# Mutational analysis of a nanobody against a thiamine-binding domain protein

The surface covered by the nanobody ran from a helix bearing exposed valines, across an acidic strand, to a loop containing proline and phenylalanine. It belonged to a thiamine-binding protein domain-containing protein from an Acidimicrobiaceae bacterium. All structures and binding effects described here were computed, not observed.

Target sequence: MLSRMRIEFTIEPWVEGGHPPYVVAAVSTAEASGLDIDLGPFGTGVEGPADELYRLVPSVLEAAMTAGAERVSLQISWVPDR

Starting nanobody sequence: EVQLVESGGGVVQPGGSLRLSCAASGSGFRVYIMAWYRQAPGKQRELVALITSRGRIDSADSVKGRFTISRVNAKDTVYLQMNSLRPEDTALYYCYMLVYARGNLIDYWGQGTLVTVSS

Computed backbone of the complex, before any changes:
């Protein structure tokens, strides 16, 4: 099995009751990758093969910042094999 | 167009149980978050429980241990099993879903199902 990673990103500023353009841009970019996306109150998680995630990260960062995000915080971790 | 169909509300005695269900109808969408909110008369709407597509759960402290949220992704359906009901649980319960469709994130709300807990 290929090694799997999870990235989790949060995009600021946060807006209650809405989905700012920079959040939509980031989520849409991740959706286009076809990877497993877990959107929740903790931020947006994307899980998949490491090489695909390494390619996805710059695209998500660019999409969010270009669409008006002020900050993107990102955590990357290995996912244990099953 | 996505429509949410709720069911399962009713009148129950304290200590009783109810199970709410809510299904999303339509096609061409993906449901990220499913949740239940409630609103008692004169109060603000509050989150009861939330579940993500991968099964991560967040619940209000006031319902932990008594209410269980679950979902069946293949049916786009969310459930709320409510046990040990108390009078303070009396409220209109709303199904909520966060949906991705056609490049956008969209909030969908049910019309609400009434739960009354009375002695």
């Amino acid at each position: 099995m290929l090694s799997r990673m999870r990235i989790e990103f949060t995009i600021e500023p946060w807006v209650e009751g809405g989905h700012p353009p920079y959040v939509v841009a980031a989520v849409s970019t991740a959706e286009a990758s076809g990877l497993d996306i877990d959107l929740g109150p903790f931020g947006t998680g994307v899980e998949g093969p490491a090489d695909e995630l390494y390619r996805l990260v710059p695209s998500v960062l660019e999409a969010a910042m270009t669409a008006g995000a002020e900050r993107v915080s990102l955590q990357i971790s290995w996912v244990p094999d099953r | 167009e996505v429509q949410l169909v709720e069911s399962g509300g009713g009148v129950v005695q304290p200590g009783g149980s109810l199970r709410l269900s809510c299904a999303a109808s339509g096609s061409g969408f993906r449901v990220y978050i499913m949740a239940w909110y409630r609103q008692a008369p004169g109060k603000q709407r509050e989150l009861v429980a939330l579940i993500t597509s991968r099964g991560r759960i967040d619940s209000a402290d006031s319902v932990k241990g008594r209410f269980t949220i679950s979902r069946v992704n293949a049916k786009d359906t969310v459930y709320l099993q409510m046990n040990s009901l108390r009078p303070e649980d009396t409220a209109l319960y709303y199904c909520y879903m966060l949906v991705y469709a056609r490049g956008n994130l969209i909030d969908y709300w049910g019309q609400g199902t009434l739960v009354t807990v009375s002695s």

Residues were numbered sequentially along each chain, without an antibody numbering scheme. In each round, a script mutated the working design, meaning the best design up to that point.

## Round 1: Y32F, I33F and Y100L

Judged against the starting design, the Y32F, I33F and Y100L variant had a far looser predicted hold and was discarded. Binder Tyr32 and Tyr100 had hydrogen-bonded to target Glu31 and Ser28, respectively, while binder Ile33 lay against target Leu39 and Gly40. The mutations removed both hydroxyls and enlarged position 33, but without a reliable model of the complex, the cause remained open.

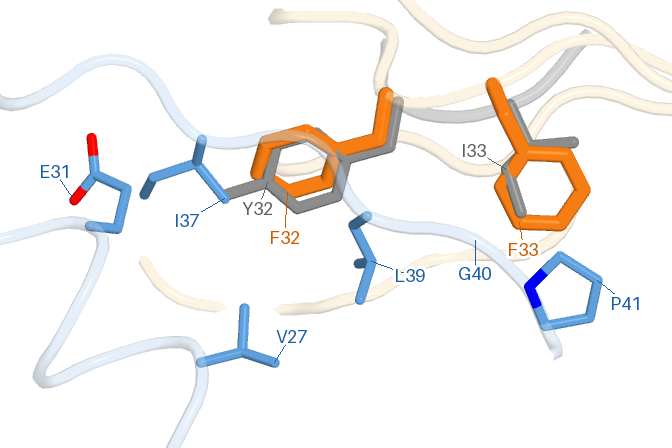
Y32F and I33F near target Val27, Glu31 and Leu39, with old side chains in gray, new ones in orange and target residues in blue. Throughout, dashed lines are the polar contacts of just the one model drawn; a bond that most other predictions lack is treated as absent in the text.

## Round 2: L50S, L98Y and L105F

As a result of L50S, L98Y and L105F, much predicted affinity was lost, and the variant, which could not be placed reliably, was dropped. In CDR3, Leu98 and Leu105 had both rested on target His19 and Leu39, while Leu50 in CDR2 met target Pro41. Aromatic rings may have crowded the CDR3 patch, although no mutation was tested alone.

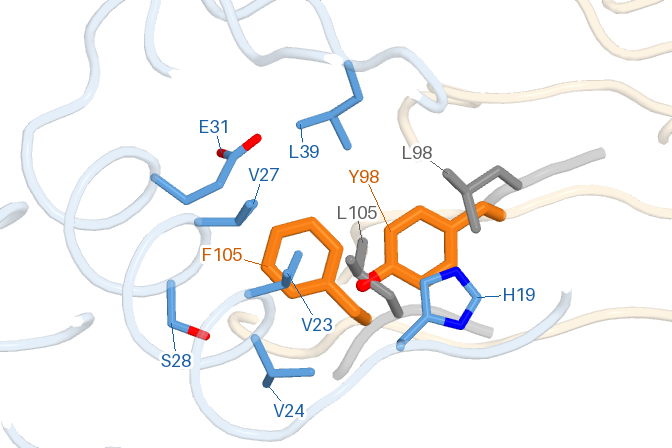
L105F and L98Y near target His19, Val27 and Leu39.

## Round 3: Y100L and N104F

Carrying Y100L and N104F, the nanobody was predicted to bind far more weakly, and neither mutation was kept. Binder Tyr100 had lain along the target helix at Val27, Ser28 and Glu31, whereas binder Asn104 only grazed target Val24. No dependable pose emerged to distinguish the loss of one ring from the addition of another.

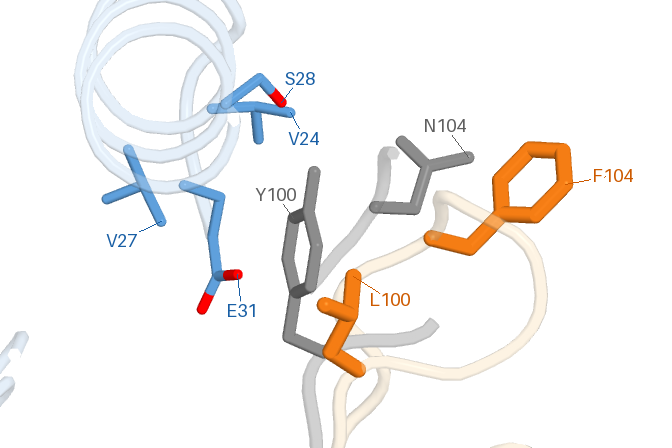
Y100L and N104F, overlaid on the earlier pose, near target Val24, Val27, Ser28 and Glu31.

## Round 4: Y32W, R56I and L105V

Y32W, R56I and L105V sent predicted binding sharply down, so the starting design stood. Binder Tyr32 and Leu105 had shared target Val27 and Leu39, and binder Arg56 had touched target Phe42 close to the like-charged Arg6. Resizing the packing residues may have outweighed any relief of repulsion, but the pose was too uncertain to tell.

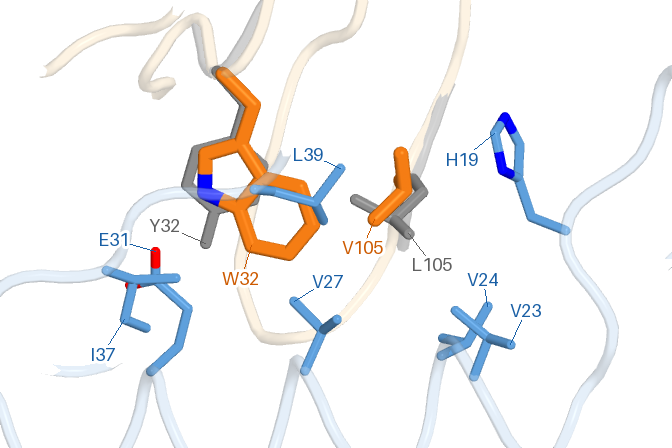
Y32W and L105V, overlaid on the earlier pose, near target His19, Val27, Glu31 and Leu39.

## Round 5: I33L, R54F and Y100F

With I33L, R54F and Y100F, the modelled hold was firmer, and this variant became the working design. In CDR2, Arg54 had formed salt bridges with target Asp36 and Glu47, but sat near the target's positive Arg6. Phe54 instead spread over target Asp36, Ile37, Asp38, Gly45 and Glu47, with a backbone hydrogen bond to Asp38. Broad packing without repulsion may have suited this acidic patch better than charge pairing.

Binder Leu33 reached target Pro41, and binder Phe100 kept its helix packing without the hydrogen bond to target Ser28. Credit could not be divided among the mutations.

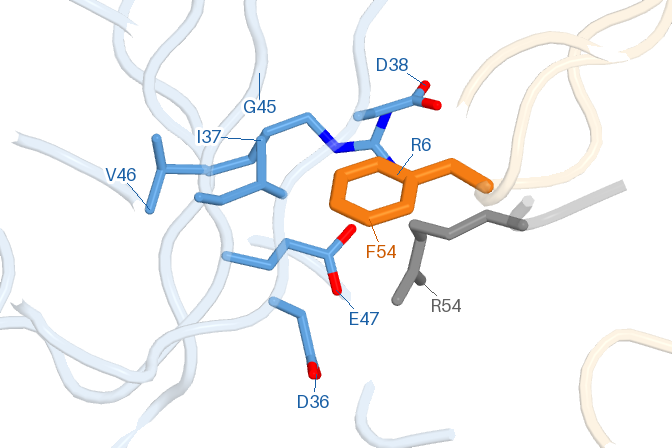
R54F near target Arg6, Asp36, Asp38 and Glu47.

## Round 6: L50F, T52R and D107H

L50F, T52R and D107H cost a great deal of predicted affinity and were rejected. Binder Thr52 and Asp107 had hydrogen-bonded to target Asp38 and His19, respectively, and binder Leu50 had covered target Pro41 and Phe42. Every replacement was larger, so crowding and broken hydrogen bonds were plausible, though no trustworthy pose showed either.

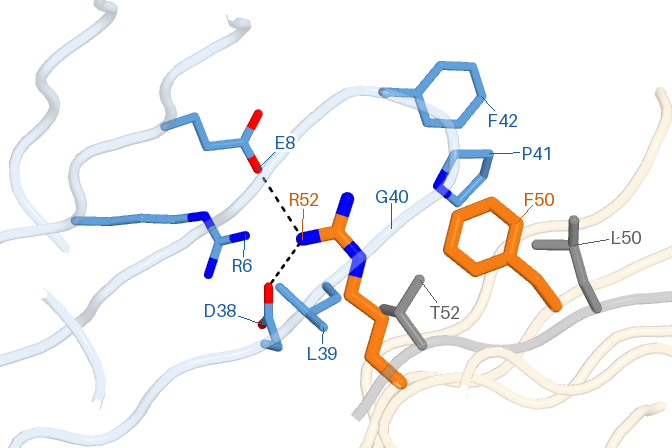
T52R and L50F near target Asp38, Pro41 and Phe42.

## Round 7: S53K and G103N

Carrying S53K and G103N, the nanobody was expected to bind about as well as the working design, which was retained. Binder Lys53 kept a backbone hydrogen bond to target Asp38 but lost serine's side-chain bonds to that strand. Binder Asn103 gained a bond to target Ser28, so the changes may have offset each other.

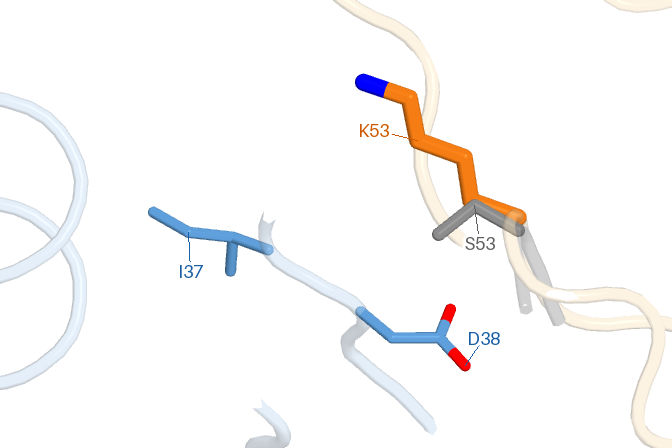
S53K beside target Ile37 and Asp38.

## Round 8: Y32N and L50V

Y32N and L50V moved predicted binding up, and both were carried forward. Binder Asn32 gave up tyrosine's packing and its hydrogen bond to target Glu31, only brushing Leu39. However, neighbouring binder Val31 now met target Ile37 and Leu39, and binder Leu33 also reached Leu39. Removing the ring may have let CDR1 settle onto this hydrophobic patch. Binder Val50 kept target Pro41 but lost Phe42, and its contribution was not isolated.

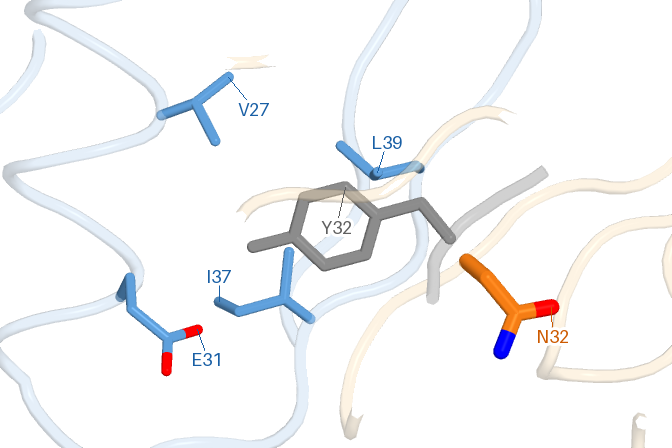
Y32N near target Val27, Glu31, Ile37 and Leu39.

## Round 9: F54S, R56Q and Y96F

Against the working design, the F54S, R56Q and Y96F variant had a much looser computed hold and was set aside. Binder Arg56 had leaned on target Arg6, and binder Tyr96 had scarcely reached target His19. Losing the broad strand coverage of binder Phe54 was a plausible cause, although the variant had no reliable pose to inspect.

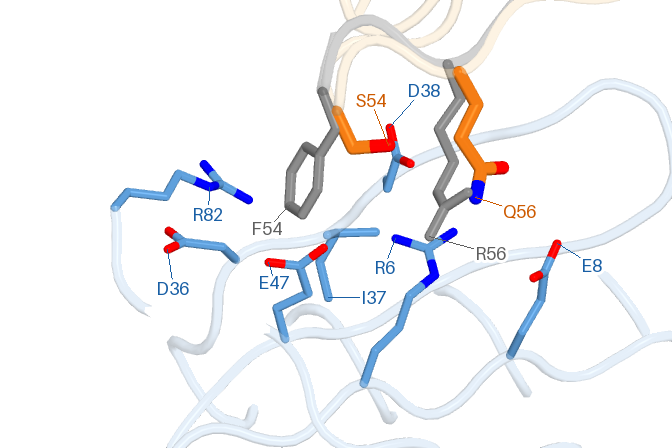
F54S and R56Q, overlaid on the earlier pose, near target Arg6, Asp36, Asp38 and Glu47.

## Round 10: V31I and D58Y

As a result of V31I and D58Y, predicted affinity was gained, and both entered the working design. Binder Ile31 retained target Ile37 and Leu39 while extending to Glu31. Binder Asp58 had made no lasting contact, whereas Tyr58 lay against target Pro41 and Phe42, whose rings are natural partners for an aromatic side chain. Either addition could have helped.

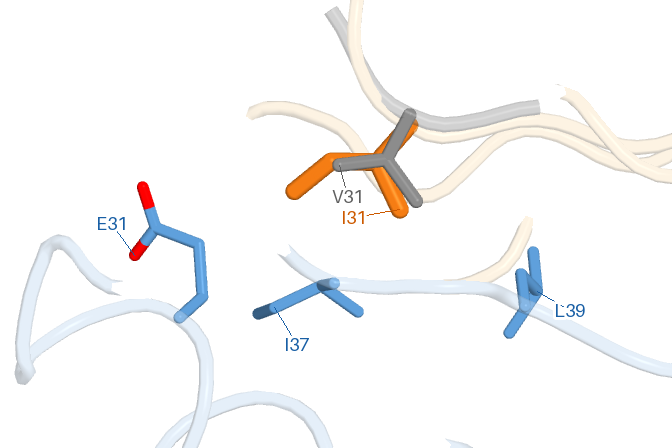
V31I near target Glu31, Ile37 and Leu39.

## Round 11: T52E and L105N

Carrying T52E and L105N, the nanobody was predicted to be a far weaker binder and was discarded. No credible pose was obtained, but chemistry suggested two penalties. Glutamate put a negative charge where binder Thr52 had bonded to target Asp38, and asparagine put a polar amide where binder Leu105 had covered target His19 and Leu39.

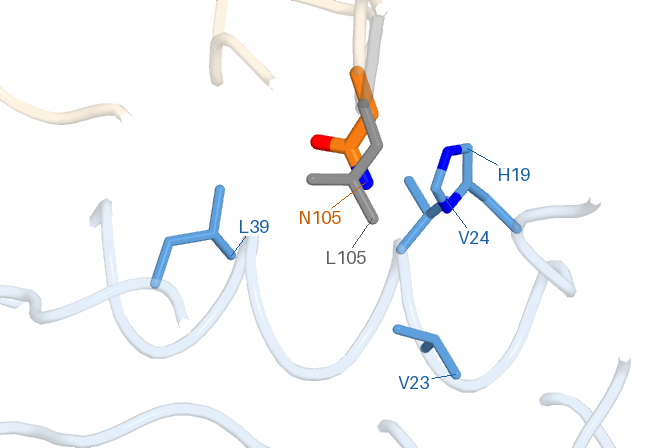
L105N, overlaid on the earlier pose, near target His19 and Leu39.

## Round 12: T52S and V99I

T52S and V99I brought modelled binding down and were not retained. Binder Ser52 preserved the hydrogen bond to target Asp38, and binder position 99 remained marginal. Binder Ser53 gained strand contacts, but binder Ile31 and Tyr58 lost target Glu31 and Pro41, respectively. Threonine's methyl group may have helped position CDR2, though the contacts gave no clear explanation.

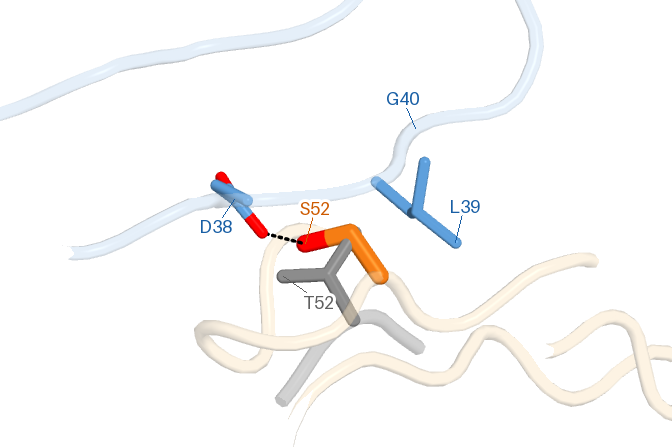
T52S beside target Asp38, Leu39 and Gly40.

## Round 13: F54T and V99I

With F54T and V99I, the predicted hold was looser, leaving the working design unchanged. Binder Thr54 hydrogen-bonded to target Asp38 but no longer covered Asp36, Ile37 or Glu47, and binder Tyr58 lost target Phe42. This suggested that a small polar group could not replace the ring, although V99I, shared with the previous round, may have carried its own cost.

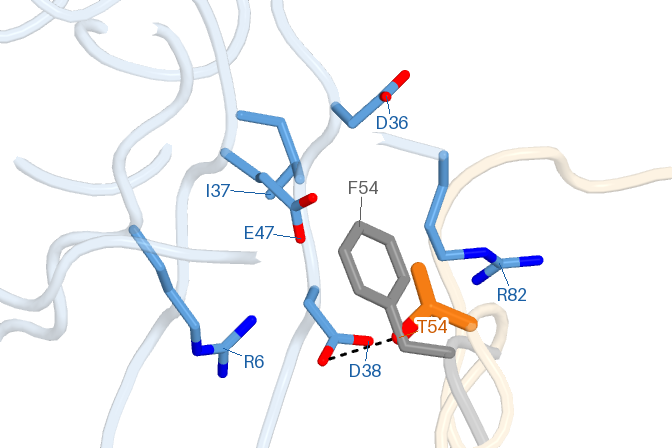
F54T near target Asp36, Ile37, Asp38 and Glu47.

## Round 14: I31L and L33Q

Through I31L and L33Q, computed affinity was lost, and both were dropped. The pose shifted, with binder Gln33 hydrogen-bonding to target Asp38 and the backbone of Leu39, Phe42 and Gly43. Meanwhile, binder Leu31 made little contact, Thr52 lost its hydrogen bond and Phe54 lost some packing. The new bonds perhaps failed to repay these losses and the cost of stripping water from an amide.

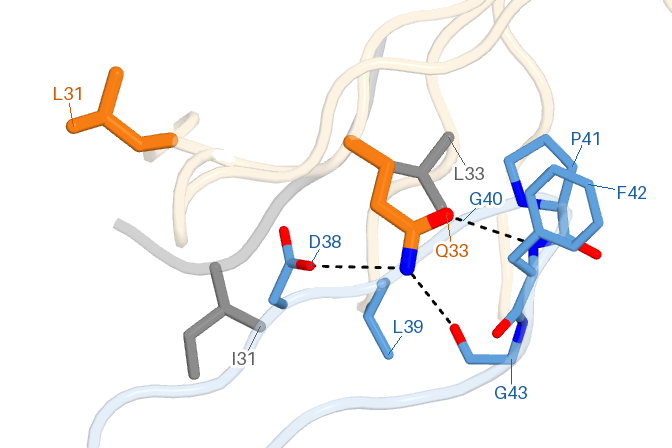
L33Q and I31L near target Asp38 to Gly43, with the old binder overlaid on the new pose.

## Round 15: V50S and F100L

Carrying V50S and F100L, the nanobody was predicted to bind more strongly and became the working design. Binder Ser50 still touched target Pro41. Binder Leu100 kept target Val27 and Glu31 while exchanging Ser28 for the hydrophobic Leu39, and the backbones of binder Arg102 and Gly103 bonded to target Glu31. CDR3 may thus have fitted the helix more closely. Both new residues had appeared in variants rejected in the first three rounds, suggesting that the accompanying sequence mattered.

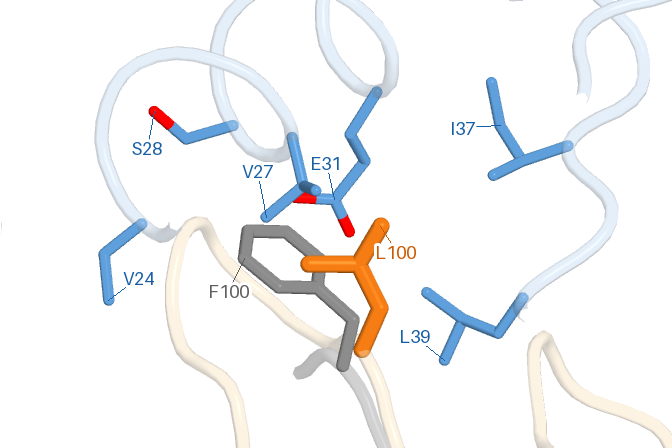
F100L near target Val27, Ser28, Glu31 and Leu39.

## Round 16: S50M and F54L

S50M and F54L lowered predicted binding and were rejected. Binder Met50 reached only target Pro41, as serine had, while binder Leu33 lost that contact. Binder Leu54 gained target Arg82 but lost Ile37. A flat ring may have covered the strand better, or methionine may have displaced its neighbour.

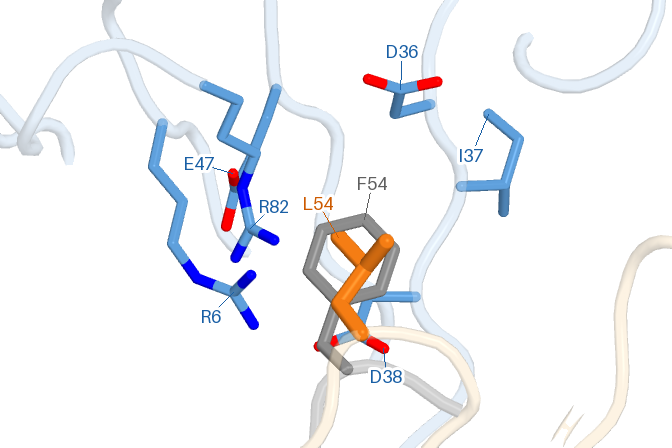
F54L near target Asp36, Ile37, Asp38, Glu47 and Arg82.

## Round 17: L33V and G103Y

Judged against the working design, the L33V and G103Y variant had a looser modelled hold and was not adopted. The shorter binder Val33 lost target Pro41. Binder Tyr103 added packing against target Ser28, Glu31 and Ala32, but binder Thr52 and Leu100 both parted from target Leu39. Contact at the rim may have come at the centre's expense.

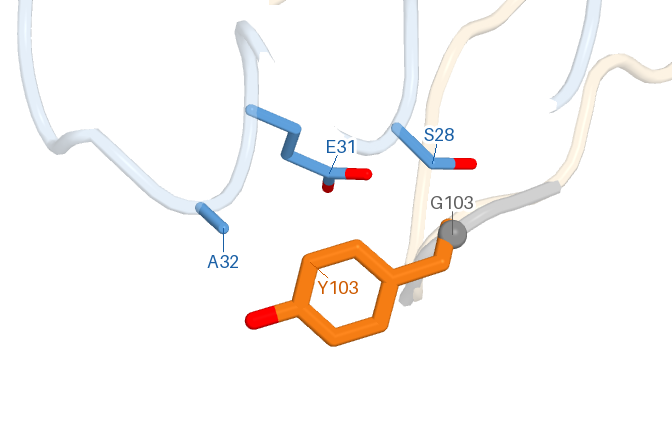
G103Y beside target Ser28, Glu31 and Ala32.

## The resulting design

The best design came from round 15 and was predicted to bind far better than the start, from which it differed by V31I, Y32N, I33L, L50S, R54F, D58Y and Y100L.

Final sequence: EVQLVESGGGVVQPGGSLRLSCAASGSGFRINLMAWYRQAPGKQRELVASITSFGRIYSADSVKGRFTISRVNAKDTVYLQMNSLRPEDTALYYCYMLVLARGNLIDYWGQGTLVTVSS

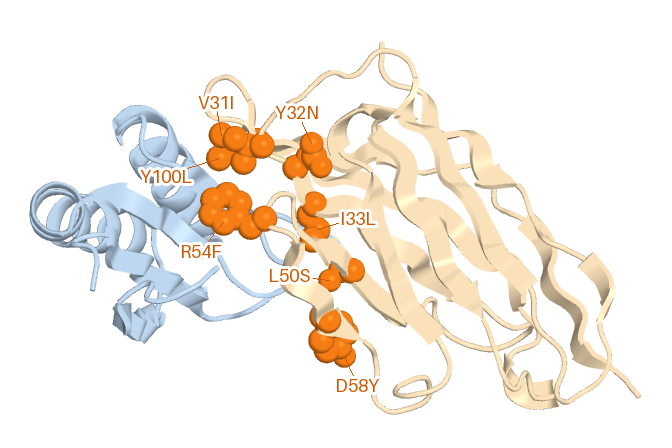
The final complex, with the target in pale blue, the binder in pale orange and side chains that differ from the start as orange spheres.

Because mutations came in groups, preferences at single positions remained inferences. The predictions favored aliphatic side chains around target Leu39, supplied by binder Ile31, Leu33, Leu98, Leu100 and Leu105. They also favored aromatic rings in CDR2, with Phe54 across the acidic strand and Tyr58 against target Phe42. Hydrogen bonds linked binder Thr52 to target Asp38, binder Asp107 to target His19, and the CDR3 backbone to target Glu31. Small polar residues sufficed at binder positions 32 and 50.

The predictions disfavored variants that shrank binder Phe54, replaced Thr52, Leu98 or Leu105, or made Leu33 shorter or polar. Extra hydrogen bonds and peripheral contacts brought no predicted benefit where they displaced packing around target Ile37 and Leu39.